The target is a bacterial protein of the recombinase family, or possibly one domain of it. Its site is a largely helical surface with adjoining loops, where hydrophobic side chains lie among polar and charged ones. The binder is an antibody Fv, numbered sequentially along each chain.

Target sequence: MLVGYARVSTSEQCLDMQKDALLKAGCEKVFTDIISGSKAEREGLGEAMQFIRQGDTLVVWKLDRLGRSLKHLIEIVTLLQKSNIELRSLQENIDTTSSSGKLAFHLFSALAEFERELIRERTK

Starting heavy and light chains: VH: EVQLVQSGAEVKKPGDSLKISCKGSGYDLSDVRLGWVRQKPGKGLEWMGIILPEYSSTRYSPSSLGQVSISVDKSISTAYLQWSSLKASDTAMYYCARGDLGGKYKGSRYLIDYWGQGTLVTVSS VL: QSVLTQPPSVSAAPGQKVTISCSGSNSNIGSDSVSWYQQLPETAPKLLIYEDSKRPSGIPDRFSGSKSGTSATLGITGLQTGDEADYYCGTRDDSLVTAVFGTGTKVTVL

Predicted starting complex, target first:
């Protein structure tokens, strides 16, 4: 199943465009977040993670809709890997079901593991 | 080692408010689900609801929606189950539950890998 | 409310085998992994089987799980008096986006 996630920081005009693109790409369900100001609420992503199953694909318009920073993206990619969920980004043309997309996903997974090791050492 | 330590037994009257707690240790809140399972006297297990602490995402069973509130204080790794007005039918054992989002038990979305010791709530007039 | 159906009780003599069925639907057992929980008298439940058939560390191999279609089965061989407990199956229901438990089965050792 393709499950979409859309996020905007300002207006619903951008949200409608992302939702339309995700539905056109074949997403059966789309979850959304609206981030106002500096708030980093991710309730829509949390609902997507509760809905989505092993073997499903999370689809986003761009990777920057999934995370605000490299660290944030690594956290989310780590959760997707742990949950055996594929990732697809429409604008970057990343699809972890393809060989090139798998390489990108493995690189994110390696970065996520390295960062987790650094955090563990710091909390000791 | 993962530990879930719940608050002590409660004896209450109908209409009372109550907040019971579950303090966790030995894991990272960003990688888990926390939730509550109720067991009424002589009955089976009943899921009440789950929270993803990292995302502030909460799901309730139909029987629990609007009846209880699930929350987490991330600074002290403590989950809560809260009633604004208890009923006699709320008499039950309440278990804190933990699930890993995708770690050791990969592919088991609502698996409960650790349970708290239980909090007995008795509501009688 | 989606409920997984289990027999209320099963019994056998020590050393024998019991099986516990768990009947669901395509929206739960048919689509998601099944787990099993053991609740000894006056204790909290504990995880017994995950991902349909896998055992956590410390669970002896006389406990086994399987799944076929919309049904799951827990098997206990070499039955011991310490196995007297209530057993629950559990999974996710996709249509409700919620966890569900079976009705529970009491195992009695004769």
């Amino acid at each position: 199943m393709l499950v979409g996630y859309a996020r905007v920081s300002t207006s619903e005009q951008c949200l409608d465009m992302q939702k339309d693109a995700l539905l056109k790409a074949g997403c059966e369900k789309v979850f959304t977040d609206i981030i106002s100001g500096s708030k980093a609420e991710r309730e829509g992503l949390g609902e997507a993670m509760q809905f989505i199953r092993q073997g499903d694909t999370l689809v986003v318009w761009k990777l920057d809709r999934l995370g605000r920073s490299l660290k944030h993206l690594i956290e989310i990619v780590t959760l997707l890997q742990k949950s055996n969920i594929e990732l697809r980004s429409l604008q970057e043309n990343i699809d972890t079901t393809s060989s090139s997309g798998k390489l990108a996903f493995h690189l994110f997974s390696a970065l996520a593991e390295f960062e987790r090791e650094l955090i563990r050492e710091r909390t000791k | 080692e993962v530990q879930l330590v719940q608050s002590g037994a409660e004896v209450k009257k109908p209409g009372d408010s109550l907040k019971i707690s579950c303090k966790g240790s030995g894991y990272d809140l960003s990688d888990v689900r926390l939730g509550w399972v109720r067991q009424k006297p002589g009955k089976g297990l009943e899921w009440m609801g789950i929270i993803l602490p990292e995302y502030s995402s909460t799901r309730y069973s139909p029987s629990s929606l609007g009846q209880v509130s699930i929350s987490v204080d991330k600074s002290i790794s403590t989950a809560y189950l809260q009633w604004s007005s208890l009923k006699a039918s709320d008499t039950a054992m309440y278990y804190c539950a933990r699930g890993d989002l995708g770690g050791k038990y990969k592919g088991s979305r609502y698996l409960i890998d650790y349970w708290g010791q239980g909090t007995l709530v008795t509501v009688s007039s | 409310q989606s409920v997984l159906t289990q027999p209320p009780s099963v019994s056998a003599a020590p050393g024998q085998k019991v099986t516990i069925s768990c009947s669901g639907s395509n929206s739960n057992i048919g689509s998601d992994s099944v787990s099993w929980y053991q609740q000894l008298p006056e204790t909290a439940p504990k995880l017994l089987i995950y991902e349909d058939s896998k055992r956590p560390s410390g669970i002896p191999d006389r406990f086994s799980g399987s799944k076929s279609g919309t049904s799951a089965t827990l098997g206990i061989t070499g039955l011991q008096t310490g196995d007297e407990a209530d057993y629950y199956c559990g999974t996710r229901d996709d249509s409700l986006v919620t966890a569900v438990f079976g009705t529970g089965t009491k195992v009695t050792v004769l």

All structures here are models, and every binding outcome is a prediction drawn from them rather than a measurement.

At the outset, heavy-chain CDR-H2 lies against target L45, G46, Q50 and L79, while CDR-H3 reaches toward target S83 and N84. The light chain meets target F51 and R53. Each step alters the parent, meaning the best design so far.

Binding by the light-chain R92L variant is predicted to trail that of the parent. In CDR-L3, the arginine hydrogen-bonds to the backbone of target Q50 and F51 and rests against F51. Leucine cannot donate such bonds from its side chain, which may explain why the variant finds no reliable binding position.

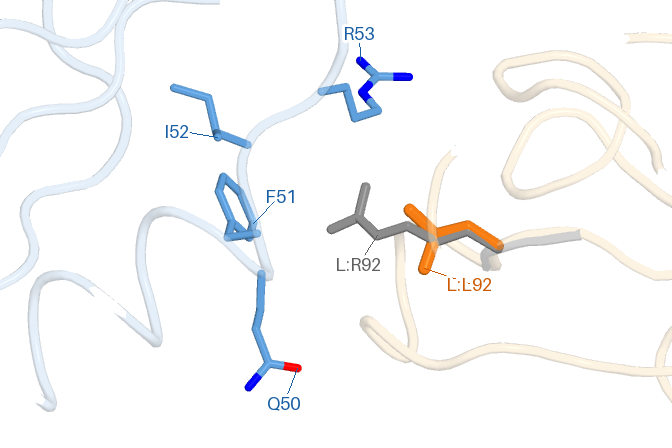
Light-chain R92L, overlaid on the parent's pose, is shown near target Q50 and F51, with the old side chain gray, the new one orange and target residues blue. Here and below, any dashes link polar atoms that lie close in one sampled model; the text goes by what most predictions agree on, which may be fewer bonds.

When heavy-chain S30K/Y55F is applied, contact with the target should strengthen. Position 30 in CDR-H1 only grazes target L79 with either side chain. In CDR-H2, Y55 lies against target R42, L45, G46 and L79, whereas F55 settles among L45, M49 and L79. Shedding the hydroxyl plausibly suits this hydrophobic patch, although the replacements are not tested separately. Both carry forward into the new parent.

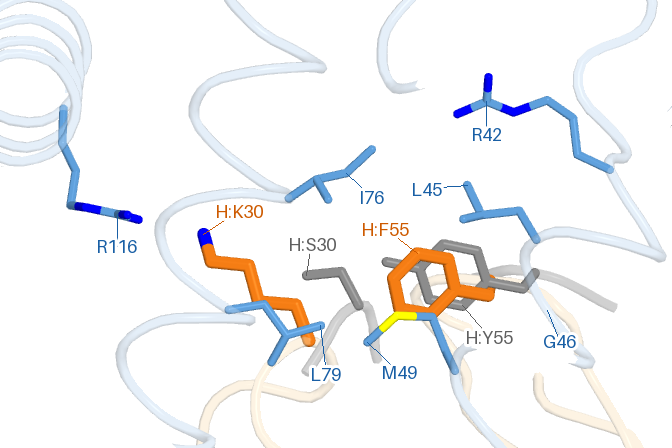
Heavy-chain S30K/Y55F is shown with target R42, L45, M49 and L79.

If heavy-chain F55Q is tested, it should come out far behind the parent. A polar amide replaces the ring that sits against target L45, M49 and L79, and no dependable pose emerges. The patch appears to need a nonpolar partner.

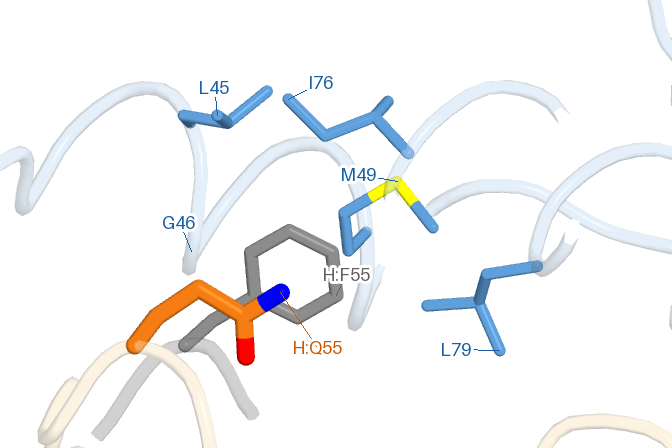
Heavy-chain F55Q is shown with target L45, M49 and L79.

Heavy-chain L52H with light-chain S31Y is expected to weaken the complex greatly. Heavy-chain L52 in CDR-H2 rests on target M49 and Q50, and the backbone of light-chain S31 in CDR-L1 hydrogen-bonds to target R53. The variant cannot be placed with confidence. Either histidine's polarity or tyrosine's bulk could be responsible.

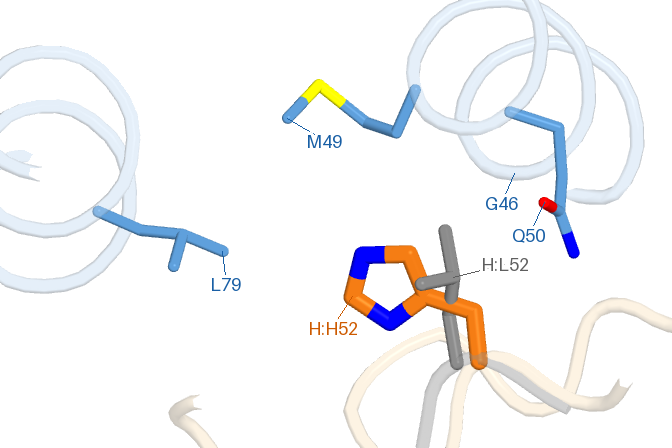
Heavy-chain L52H is shown with target G46, M49 and Q50.

Predicted affinity after heavy-chain L52F/F55M/R59Y/Y110W stands below that of the parent. F52 and Y59 spread onto target G46, and M55 extends to target I76 and L80. However, W110 in CDR-H3 merely leans on target Q50, where tyrosine makes a hydrogen bond, and heavy-chain S57 loses hydrogen bonds to target G46 and Q50. Wider packing may not repay those polar losses, though no single replacement can be blamed.

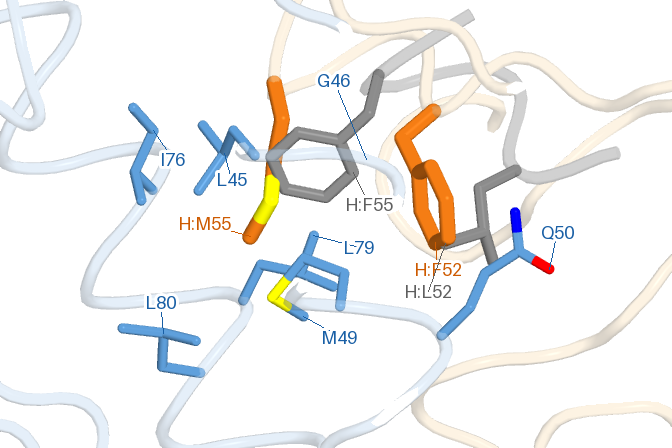
Heavy-chain L52F and F55M are shown with target L45, M49, Q50, I76 and L80.

Modelled binding by heavy-chain L52I/R59D with light-chain D32S/D94S falls far short of the parent's, with no trustworthy pose. In the parent, both light-chain aspartates form salt bridges with target R53, which serines cannot reproduce. Heavy-chain D59 also exchanges an arginine lying on target Q50 for an acid near target E47, while I52 alters the shape facing target M49. Any of these could contribute.

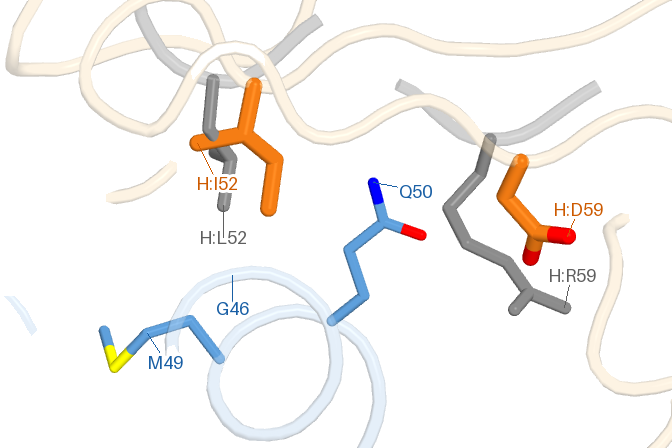
Heavy-chain L52I and R59D are shown with target G46, M49 and Q50.

When heavy-chain L52I/S57I/G107R is applied with light-chain S31G, contact with the target should weaken sharply. Heavy-chain S57 in CDR-H2 fits against target G46 and hydrogen-bonds to its backbone and to Q50. Isoleucine is bulkier and has no hydroxyl. Heavy-chain G107 and light-chain S31 bond through their backbones to target Q54 and R53, respectively, so replacing them could disturb loop shape. With no credible pose, these effects cannot be separated from that of L52I.

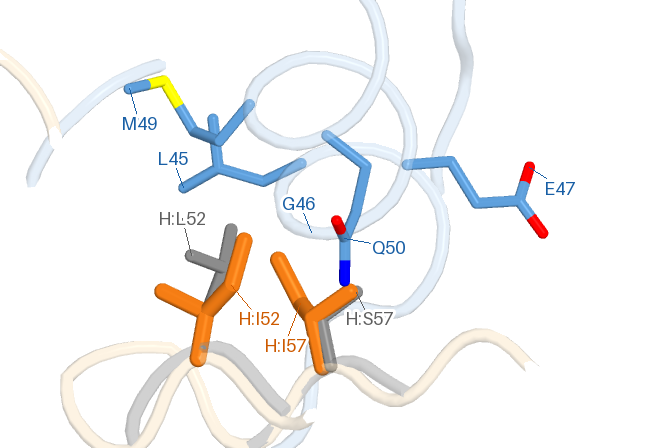
Heavy-chain L52I and S57I, overlaid on the parent's pose, are shown with target G46, M49 and Q50.

If heavy-chain L52Q is tested, it should come out behind the parent. Glutamine only brushes target M49 and Q50, where leucine packs against them. Heavy-chain R33 gains a bond to the target M49 backbone, but heavy-chain S57 and light-chain R92 each lose one to target Q50. The leucine therefore seems to help seat its neighbours as well as supply nonpolar surface.

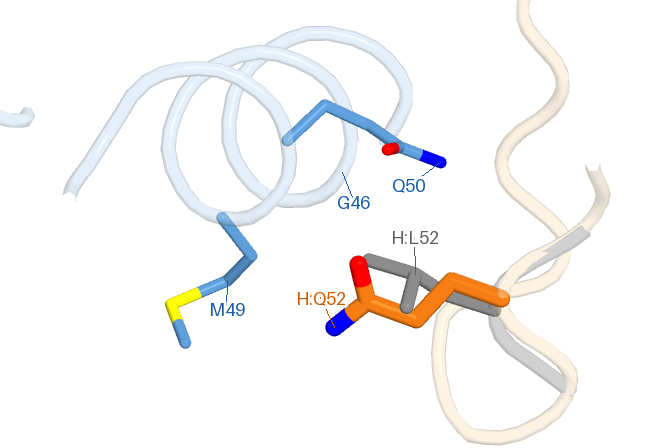
Heavy-chain L52Q is shown with target G46, M49 and Q50.

Heavy-chain S57G/K106T is expected to weaken the complex. Glycine gives up the serine's hydrogen bonds and scarcely meets target G46 and Q50. Position 106 in CDR-H3 makes only glancing contact before and after, so loss of the serine is the likelier cause.

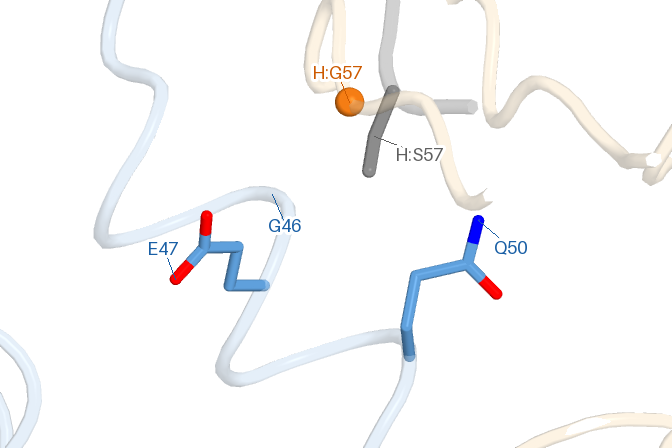
Heavy-chain S57G is shown with target G46, E47 and Q50.

Predicted affinity after heavy-chain S57D/G107E stands far below that of the parent, and the docking is uncertain. Aspartate puts a negative charge near target E43 and E47 and cannot donate the serine's hydroxyl bond. Glutamate may also strain CDR-H3 where the glycine backbone bonds to target Q54.

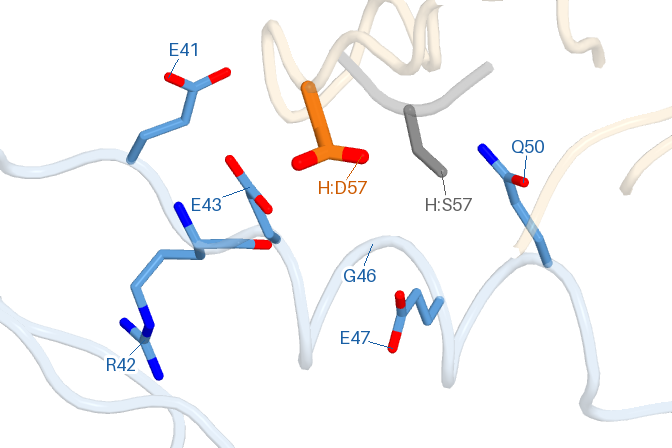
Heavy-chain S57D is shown with target E43, G46, E47 and Q50.

Binding by heavy-chain F55W with light-chain S31E is predicted to trail that of the parent. Tryptophan keeps the contacts with target L45, M49 and L79 and adds I76, but heavy-chain L101 slips off target L79. Light-chain E31 loses the backbone bond to target R53 and finds no lasting substitute. The larger ring may displace its neighbours, or the light-chain change may carry the cost.

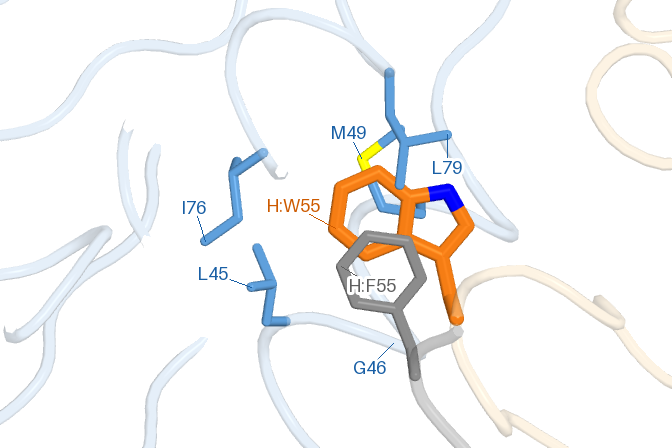
Heavy-chain F55W is shown with target L45, M49, I76 and L79.

When heavy-chain E54F is applied, contact with the target should strengthen. The CDR-H2 glutamate sits close to the like charge of target E75, whereas phenylalanine packs against E75 and L79. Relief of repulsion and added nonpolar contact probably both help, even though heavy-chain Y110 loses its bond to target Q50. This variant becomes the parent.

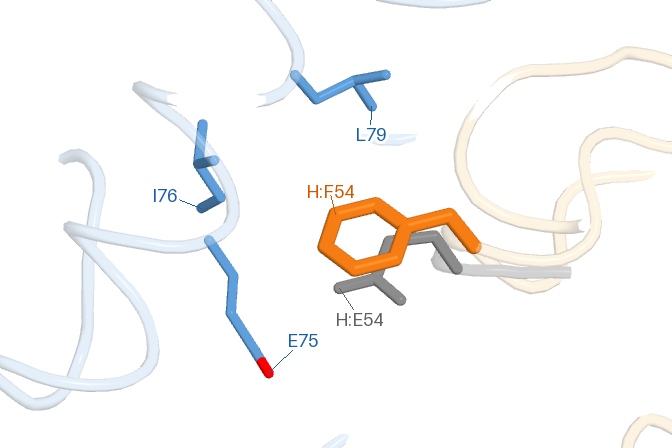
Heavy-chain E54F is shown with target E75, I76 and L79.

If heavy-chain F55L/R59G/L101F/Y105W is tested, it should come out far behind the parent. L55 offers less surface to the target's hydrophobic patch, and G59 forfeits a salt bridge with target E47 and packing on Q50. The other replacements enlarge CDR-H3 residues, one bonded through its backbone to target S83 and one grazing target Q54. No convincing pose is available to apportion the loss.

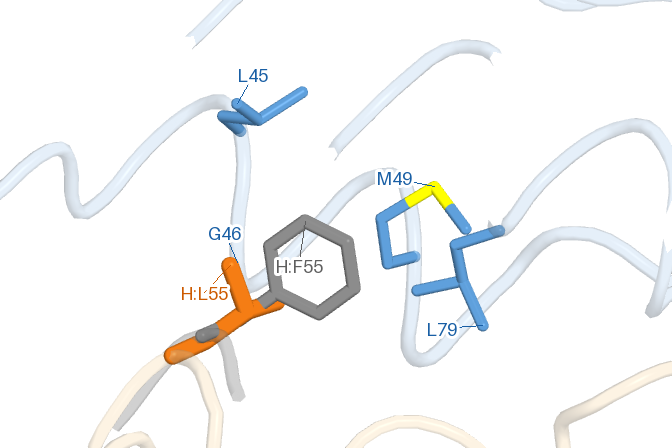
Heavy-chain F55L, overlaid on the parent's pose, is shown with target L45, M49 and L79.

Heavy-chain L101F/G102A/Y110W with light-chain D94N is expected to strengthen the complex. F101 retains the backbone bond to target S83, and A102 packs against target K82, which glycine hardly reaches. Position 110 remains marginal, while heavy-chain R33 in CDR-H1 gains a hydrogen bond to target Q50. Light-chain N94 surrenders a salt bridge with target R53, although light-chain D32 keeps its own. The new contacts may outweigh that loss, but the credit belongs to the whole set, which carries forward.

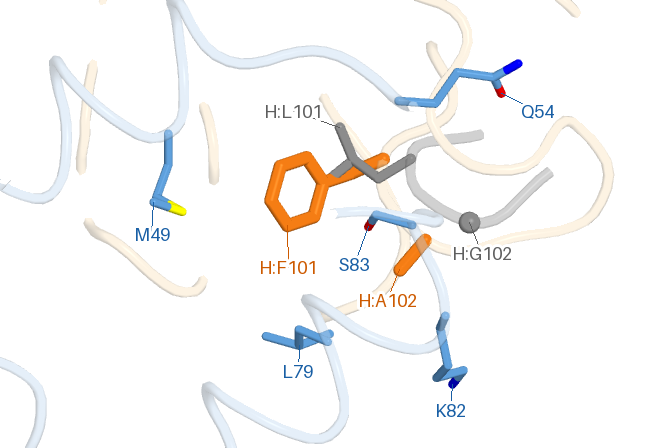
Heavy-chain L101F and G102A are shown with target L79, K82 and S83.

Predicted affinity after heavy-chain Y105K/R109G stands about level with that of the parent. In CDR-H3, the backbones of K105 and K104 gain bonds to target Q54. Meanwhile G109 abandons the arginine's packing on target R53, and F101 and A102 lose their hold on target S83 and K82. Gains and losses seem to cancel, and the parent is retained.

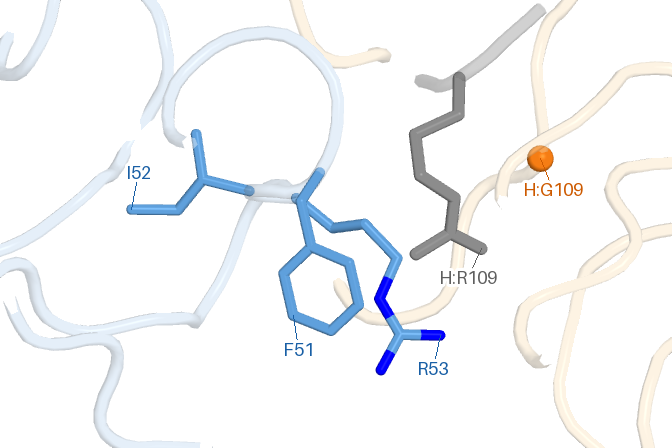
Heavy-chain R109G is shown with target F51, I52 and R53.

Binding by heavy-chain R33E with light-chain R92Y is predicted to fall far below that of the parent. Neither new residue keeps a stable contact. The arginines' hydrogen bonds to target Q50 and F51 disappear, and light-chain V97 leaves F51. Heavy-chain R109 moves onto target F51, apparently without compensating. The result agrees with the earlier cost of replacing light-chain R92 alone.

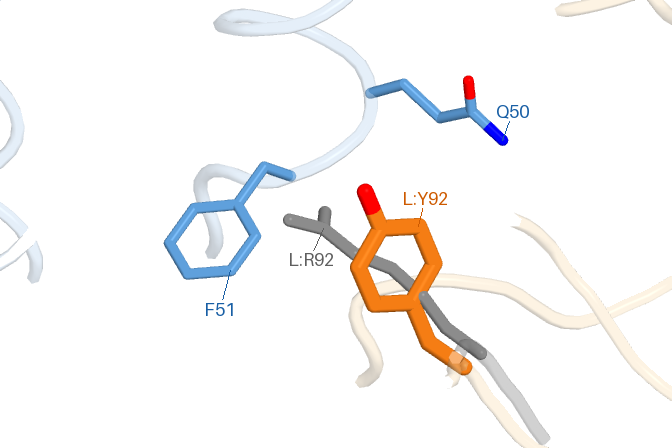
Light-chain R92Y is shown with target Q50 and F51, with the parent overlaid on the variant's pose.

The best design overall combines heavy-chain S30K/E54F/Y55F/L101F/G102A/Y110W with light-chain D94N. It is predicted to bind far better than the starting antibody, and its modelled interface is of moderate confidence.

Final heavy and light chains: VH: EVQLVQSGAEVKKPGDSLKISCKGSGYDLKDVRLGWVRQKPGKGLEWMGIILPFFSSTRYSPSSLGQVSISVDKSISTAYLQWSSLKASDTAMYYCARGDFAGKYKGSRWLIDYWGQGTLVTVSS VL: QSVLTQPPSVSAAPGQKVTISCSGSNSNIGSDSVSWYQQLPETAPKLLIYEDSKRPSGIPDRFSGSKSGTSATLGITGLQTGDEADYYCGTRDNSLVTAVFGTGTKVTVL

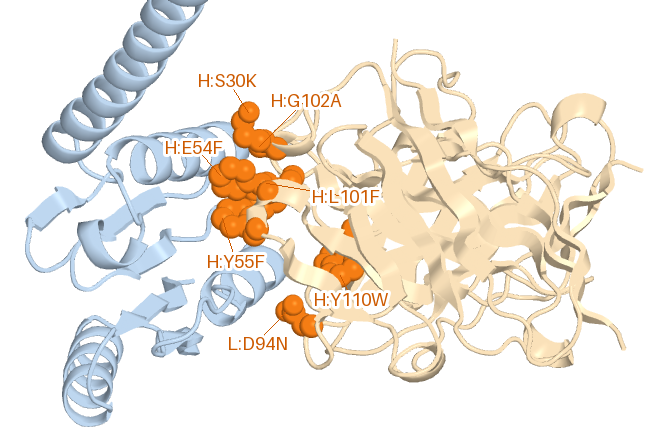
The final complex is shown with the target pale blue, the binder pale orange and side chains that differ from the start as orange spheres.

For this target, the predictions favor nonpolar side chains over L45, M49 and L79, supplied by leucine at heavy-chain 52 and phenylalanine at heavy-chain 54 and 55. Around target G46, Q50 and F51 they favor hydrogen-bond donors: a small serine at heavy-chain 57 and arginine at light-chain 92 and, less certainly, heavy-chain 33. The best model also pairs opposite charges at the edges, with heavy-chain D31 against target K82, heavy-chain R59 against target E47 and light-chain D32 against target R53, and it sets heavy-chain A102 against target K82. None of these edge contacts is tested alone. The predictions disfavor polar side chains at heavy-chain 52 and 55, acids facing target E75 and probably E47, and added bulk that comes at the expense of the hydrogen bonds around target Q50.